The starting design is a 114-residue nanobody that lays its three CDR loops against an RlpA-like double-psi beta-barrel domain-containing protein from Actinomycetes.

Target sequence: MACGSTSLWAGETTWFCCGSAWGPCGSAGGGACGTCNSSAHQAAWPNASQSCWNITRPDLCGENMARRGCGSVMNVKHQCSGATVCVTVSDCGPRTQSFCGESTCCNGACRTNRVIDLTPAAFSAIGNLSSGKLPVYIYE

Starting binder: QVQLVESGGGLVQAEGSLRLSCLVSGDISNVAYMGWYRQAPGKQREFVARIFGDGGINYADSVRGRFTISKDNSKKTLYLQMGSLQPEDTAVYYCRLLSGYNYWGQGTQVTVSS

Structure prediction before any mutation:
């Protein structure tokens, strides 16, 4: 499946482990869409469902993000390097309302909101896990 | 602080055209996105068009093909060219800039008469 080039959103990505809240990241586990796999190129999207939206609340940071459900395919591009990774939505997240106005941008003091979580495999394809956050464009 | 000032609204007949401008007090070349929203009387504010820092563009389905968003970094101005206007396009149109915090302009009224 070709990864898209139609602009959807922009903001910050973080990373998450499927099925595990903390500690060593398992390769597979449960997610809001059933099974997710930390070793696959997968993502958590804040508006994957109404119940997901009620938890993530990007609207409280002024972000009215489009509904994109389980199995949706997105292309995530690092704003600085241009590196890309194609991901499939498998979970809810991030809890955007807790992280309004974070400031990660290329060469500037811009502010963005946390808008997508990537599995470690997907995040590692476009940046170092130790960075914690990356500025991204998101396409479909 | 960033200031946003919309202009170009007015009264126009159906099938007519208007061009909205949003003058920004700061640099717009590195913002994550800029956009236009609108609010009709008694309705929630709705998305119209958005341009991203990489040049990508996103339109609401109701305006796709009729409206064109663009920006001119040297003039620090965001534009919305509106064509084939219909009465249901009547609203206050707001410029929005995301450079961290959500910045909104004060709005400009567009009224499309039948």
């Amino acid at each position: 499946m070709a990864c898209g080039s139609t602009s959807l959103w922009a903001g910050e990505t973080t990373w998450f482990c499927c099925g595990s809240a903390w500690g060593p990241c398992g390769s597979a586990g449960g997610g809001a869409c059933g099974t997710c796999n930390s070793s696959a190129h997968q993502a958590a999207w804040p508006n994957a469902s109404q119940s997901c939206w009620n938890i993530t609340r990007p609207d409280l940071c002024g972000e009215n993000m489009a509904r994109r459900g389980c199995g949706s395919v997105m292309n995530v591009k690092h704003q600085c390097s241009g590196a890309t990774v194609c991901v499939t939505v498998s979970d809810c997240g991030p809890r955007t309302q807790s992280f309004c106005g974070e400031s990660t941008c290329c060469n500037g003091a811009c502010r963005t909101n946390r808008v997508i979580d990537l599995t470690p495999a997907a995040f590692s394809a476009i940046g170092n896990l130790s960075s914690g956050k990356l500025p991204v464009y998101i396409y479909e | 602080q960033v200031q946003l000032v919309e202009s170009g609204g007015g009264l126009v007949q159906a099938e007519g055209s208007l061009r909205l401008s949003c003058l920004v007090s700061g640099d717009i070349s590195n913002v994550a996105y800029m956009g236009w929203y609108r609010q009709a009387p008694g309705k929630q504010r709705e998305f119209v068009a958005r341009i991203f820092g990489d040049g990508g563009i996103n339109y609401a389905d109701s305006v796709r093909g009729r409206f064109t968003i663009s920006k001119d970094n040297s003039k620090k101005t965001l534009y919305l060219q509106m064509g084939s206007l219909q009465p249901e396009d009547t609203a206050v149109y707001y410029c929005r800039l995301l450079s961290g915090y959500n910045y909104w302009g004060q709005g400009t009224q567009v009224t499309v008469s039948s």

Every structure and change in binding described here is predicted, not measured. Numbering is sequential along each chain, with no antibody scheme, and residues belong to the binder unless marked as the target's.

In CDR2, F52 lies along the target strand from S7 to A10, while D54 rests against target Y137 and hydrogen-bonds to target Y139. R50 and CDR1's Y33 both lean on target W9, and Y33 also bonds to target E63. In CDR3, R96 and N102 bond to the target backbone at G62 and C61, and S99, G100 and Y101 bond to target R111. Each trial edits the best design so far, the incumbent.

Trial 1. The binder with I57H should bind about as avidly as the incumbent, which stays. Either side chain only grazes target S7. N58 gains a bond to the target L8 backbone, while S99 and G100 lose theirs to target R111.

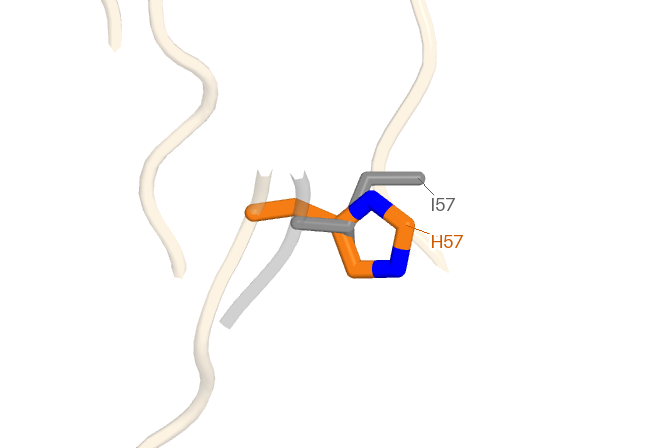
I57H, with the old side chain gray and the new one orange; target residues, blue in other close-ups, are too distant to appear. Only one of the repeated predictions is pictured each time, with dashes for its possible hydrogen bonds; the text follows the consensus of the predictions, so the two can differ.

Trial 2. N58Y with Y101D is likely a setback. Y58 only brushes target S7 and R68. D101, despite its complementary charge, loses the tyrosine's packing and hydrogen bond with target R111, and the neighboring backbone bonds go too. That may be the cost, though neither edit is tested alone.

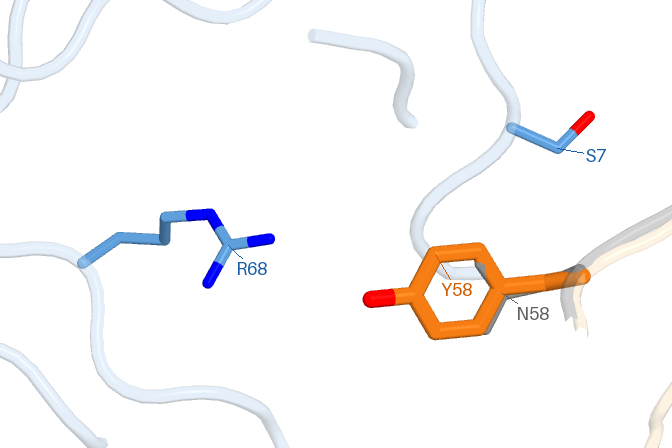
N58Y beside target S7 and R68.

Trial 3. Set against the incumbent, the A32S and L98N variant shows superior predicted binding. Nonpolar side chains that made little contact become hydrogen-bonding partners, S32 for target Q79 and N98 for target N113. The binder shifts, bringing framework Y37 and F47 onto target E63, while Y33, R96 and S99 lose their original hydrogen bonds. Both edits carry forward and share the credit.

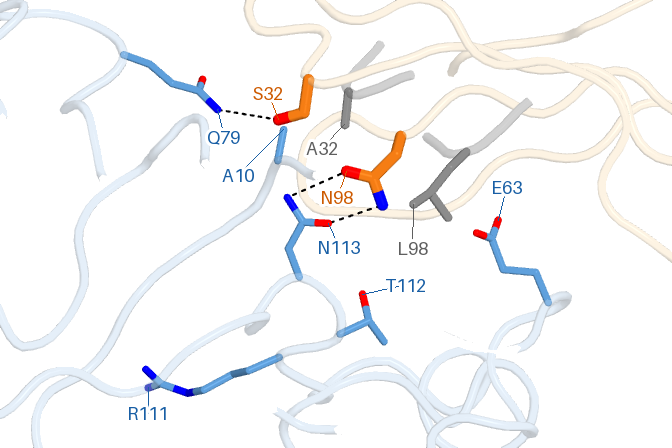
A32S and L98N among target A10, E63, Q79, R111, T112 and N113.

Trial 4. Following Y33F, predicted affinity increases, and the edit is kept. The ring stays on target W9, although its contact with target A10 and that of F47 with target E63 lapse. The hydroxyl has already lost its bond to target E63, so removing it plausibly avoids burying an unpaired polar group.

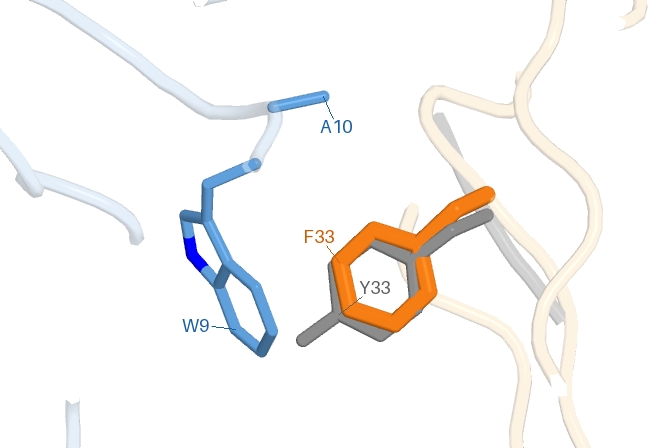
Y33F beside target W9 and A10.

Trial 5. Grafting Y101R onto the incumbent is expected to loosen its grip. Packing against target R111 gives way to a bond with the target G108 backbone. An aromatic ring probably suits the target's arginine better than another positive charge does.

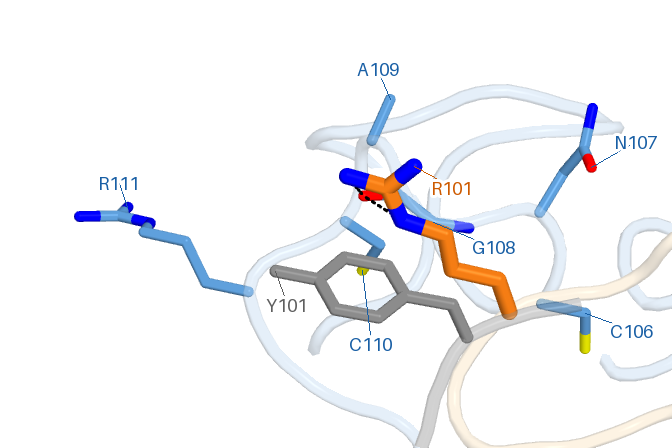
Y101R beside target residues C106 through R111.

Trial 6. The binder with S32Q and R96F should bind less avidly than the incumbent. Q32 still bonds to target Q79, but F96 finds no stable partner. By now R96 forms a salt bridge with target E63 and a bond to the target C61 backbone, so its removal is the likelier cause, even though N102 takes over the backbone bond.

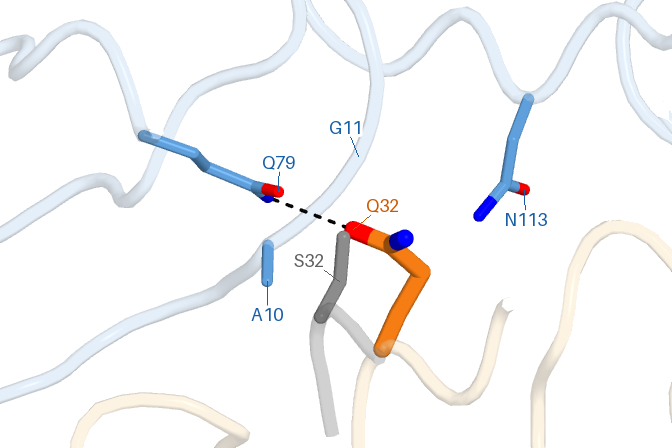
S32Q with target A10, G11, Q79 and N113.

Trial 7. S32N with G100D is likely an improvement, and both edits join the incumbent. N32 keeps the bond to target Q79 and adds packing against target A10. D100 settles against target R111, where a negative charge should be welcome. Nearby, the S99 backbone bonds to target N113 and Y103 to target R111. Either edit could account for the gain.

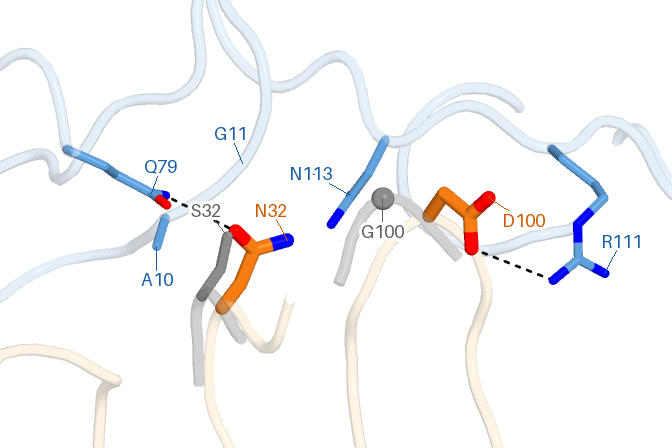
S32N and G100D with target A10, G11, Q79, R111 and N113.

Trial 8. Compared with the incumbent, the R50H variant has far inferior modelled binding. Histidine still meets target W9 but drops the salt bridge that R50 now makes with target E63, presumably because it is shorter and mostly uncharged. The binder moves, and Y37, N58 and D100 lose contacts.

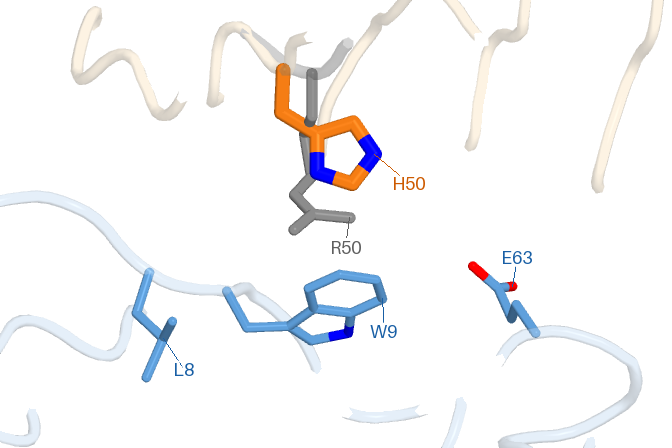
R50H beside target L8, W9 and E63.

Trial 9. After D54I and D100G, computed affinity decreases sharply. I54 still rests on target Y137, but the hydrogen bonds to target Y137 and Y139 vanish. With glycine back at 100, the binder shifts and the CDR3 contacts gained in trial 7 are lost. Both sites may contribute.

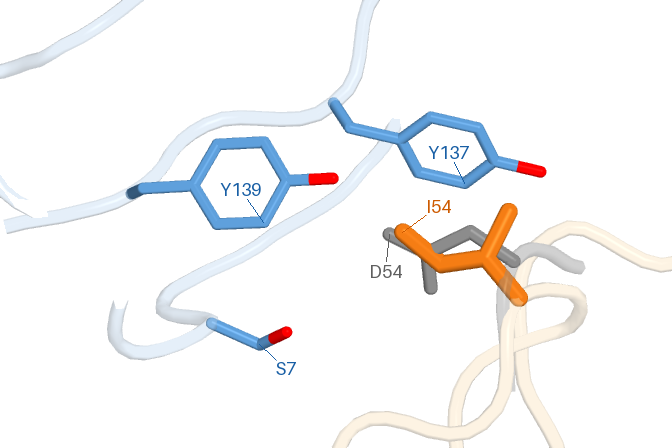
D54I with target S7, Y137 and Y139.

Trial 10. Adding G53F and D54V is predicted to loosen the incumbent's grip greatly. The variant cannot be placed reliably, so contacts offer no explanation. Bulk at a glycine near target Y137 and loss of the aspartate's hydrogen bonding are both plausible causes.

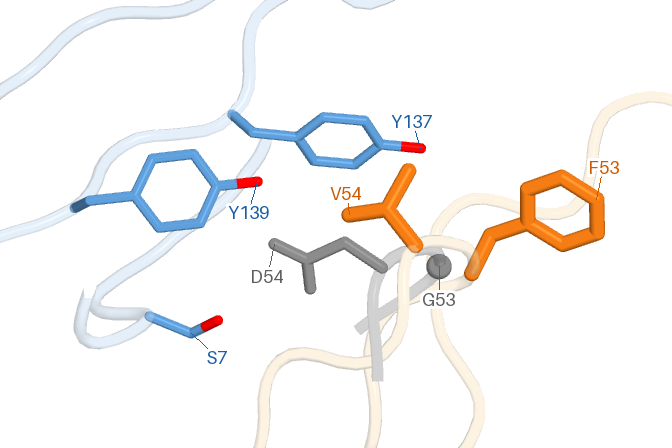
G53F and D54V with target S7, Y137 and Y139.

Trial 11. With F33Y, the binder should hold the target less avidly than the incumbent does. The ring remains on target W9, and the restored hydroxyl gains no target partner, consistent with trial 4. Elsewhere, Y101 meets target G108 and Y103 loses its bond to target R111.

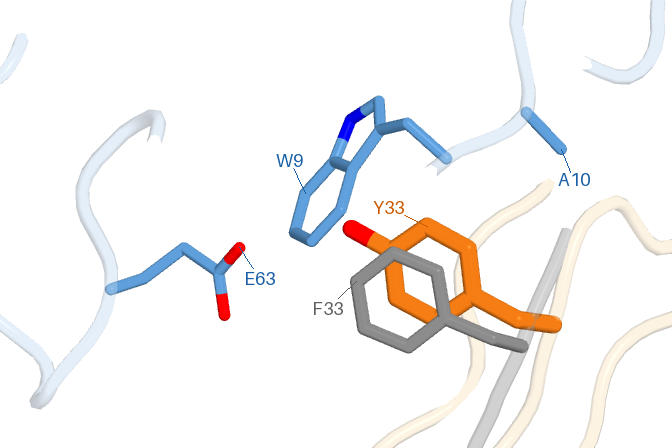
F33Y beside target W9, A10 and E63.

Trial 12. R50K with F52H is likely a large setback. Lysine preserves the salt bridge to target E63 but leaves target W9, while histidine bonds to target S7 but covers less of the strand. As the binder shifts, F33 also leaves target W9 and Y37 leaves target E63. Keeping the charge apparently cannot make up for the lost packing.

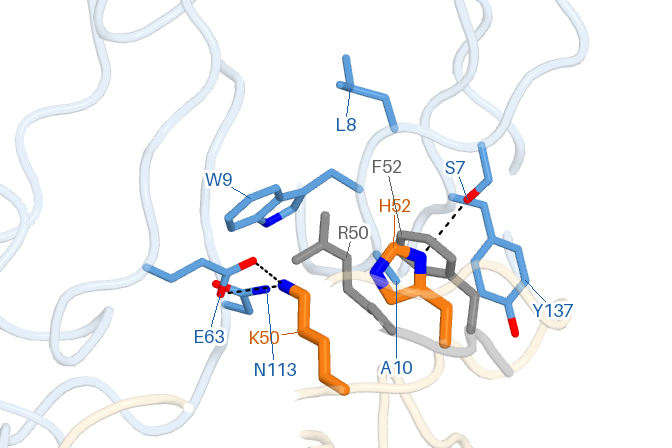
R50K and F52H with target S7 through A10, E63, N113 and Y137.

Trial 13. The S99L and Y101F variant is computed to be inferior to the incumbent in binding. L99 reaches target W9 and E63 in an altered pose, but F101 drifts from target R111. Although N32 gains a bond to target T112, R96 loses its salt bridge, and N98 and Y103 their hydrogen bonds. The new nonpolar contact seems a poor trade for that network.

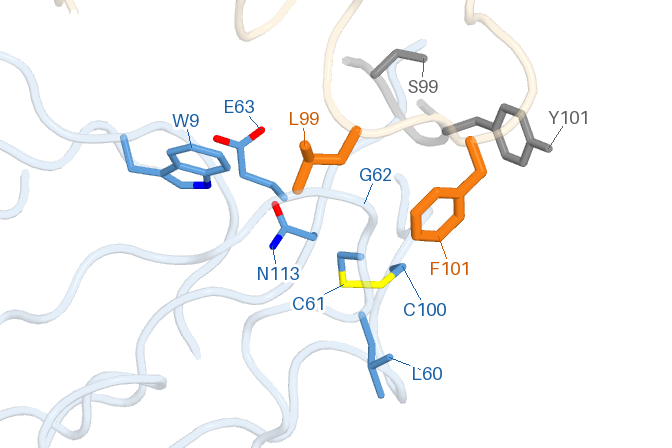
S99L and Y101F near target W9, E63 and N113, with the old binder laid onto the new pose.

Trial 14. Following G53D and N58H, predicted affinity falls far below the incumbent's. H58 retains the asparagine's bond to the target S7 backbone and adds contact with target L8. D53 only skims target Y137, yet the D54 backbone bond to that residue disappears, as do the D100 and Y103 contacts with target R111. Replacing glycine may strain CDR2, but its effect is not isolated.

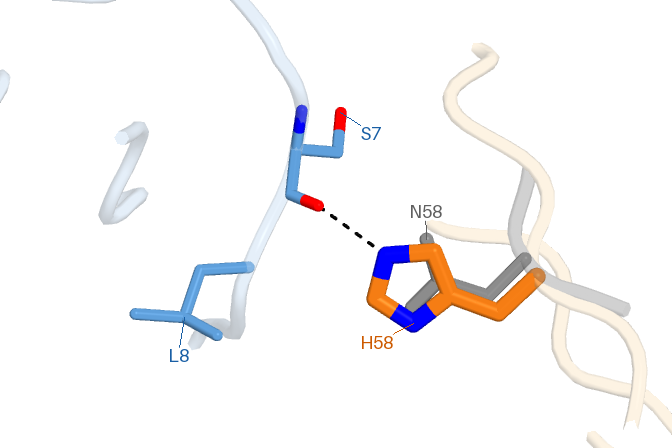
N58H beside target S7 and L8.

Trial 15. Grafting D54M onto the incumbent should weaken its grip severely. No dependable pose emerges. Methionine cannot reproduce the carboxylate's bond to target Y139, and this lone edit suggests that losing D54 also hurts in trials 9 and 10.

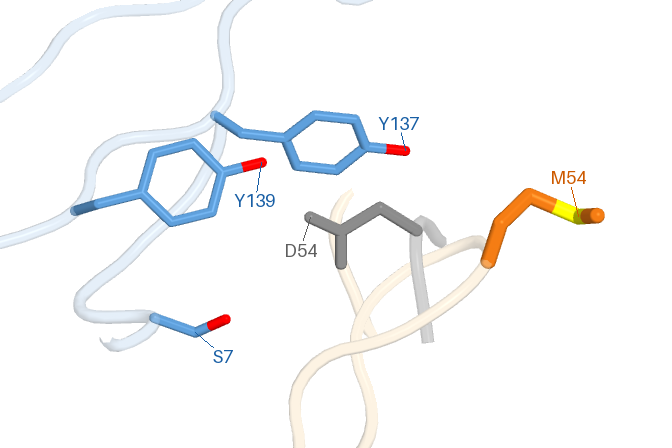
D54M laid onto the earlier design's pose, with target S7, Y137 and Y139.

Trial 16. The binder with N32D and F52S should bind far less avidly than the incumbent. Its placement is uncertain, so only chemistry can suggest why. Serine removes the ring that covers the target strand, and aspartate introduces charge where a neutral amide bonds to target Q79.

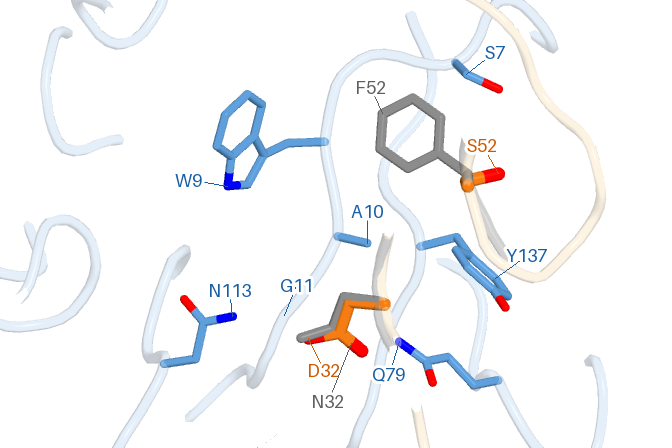
N32D and F52S laid onto the earlier design's pose, near target S7, W9, A10 and Q79.

Trial 17. R50T with F52W is likely a major setback. Again there is no trustworthy pose to inspect. Threonine cannot form the salt bridge to target E63, and tryptophan may be too large for the space that phenylalanine fills.

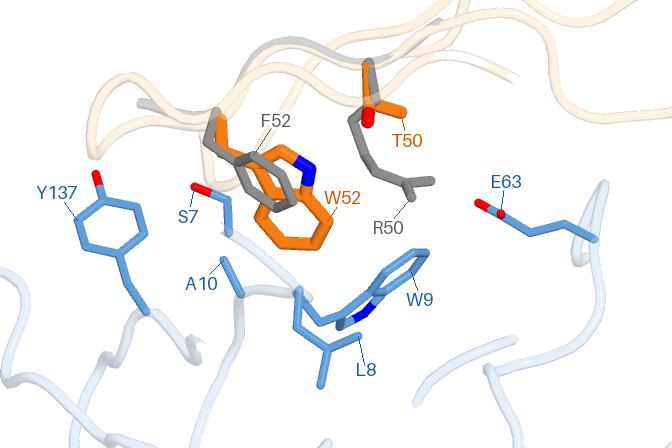
R50T and F52W laid onto the earlier design's pose, with target S7 through A10, E63 and Y137.

Trial 18. Set against the incumbent, the N58W variant shows far inferior predicted binding. Tryptophan keeps the bond to the target S7 backbone and adds packing against target T6 and S7, while D100 leaves target R111. These contacts do not explain so large a decline.

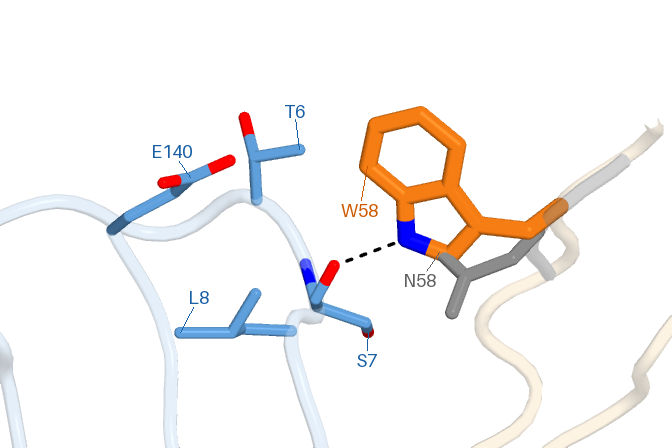
N58W with target T6, S7, L8 and E140.

The best design overall is the incumbent from trial 7, which carries A32N, Y33F, L98N and G100D relative to the start. It is predicted to bind far better than the starting design, with a confidently modelled interface.

Final binder: QVQLVESGGGLVQAEGSLRLSCLVSGDISNVNFMGWYRQAPGKQREFVARIFGDGGINYADSVRGRFTISKDNSKKTLYLQMGSLQPEDTAVYYCRLNSDYNYWGQGTQVTVSS

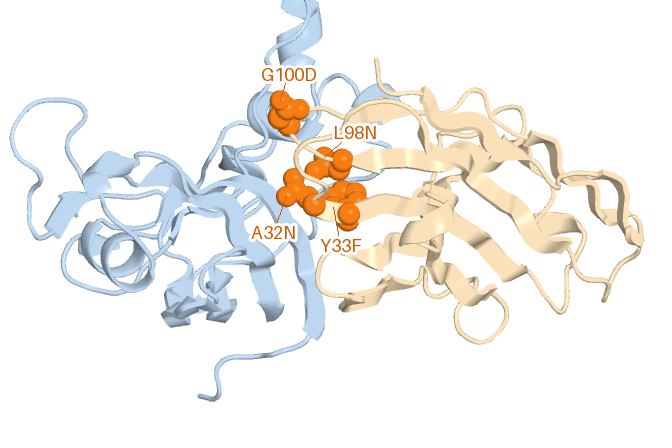
The final complex, with the target pale blue, the binder pale orange and side chains that differ from the start as orange spheres.

The predictions favor a binder that covers target W9 and its strand with phenylalanines at 33 and 52, and surrounds that patch with polar partners. Arginines at 50 and 96 pair with target E63, helped by framework Y37, and aspartate at 54 engages target Y137 and Y139. Asparagines at 32 and 98 reach target Q79 and N113, while D100, Y101 and Y103 gather around target R111. Single edits support F33, R50, D54, N58 and Y101; the other preferences rest on paired edits or contacts alone.

The predictions disfavor a hydroxyl on the ring at 33, histidine at 50, nonpolar replacements at 54, tryptophan at 58 and arginine at 101. Every variant that replaces F52 or G53 also fares far worse, though always alongside another edit. Keeping the CDR2 contact residues intact and adding compact polar partners in CDR1 and CDR3 is favored over adding bulk.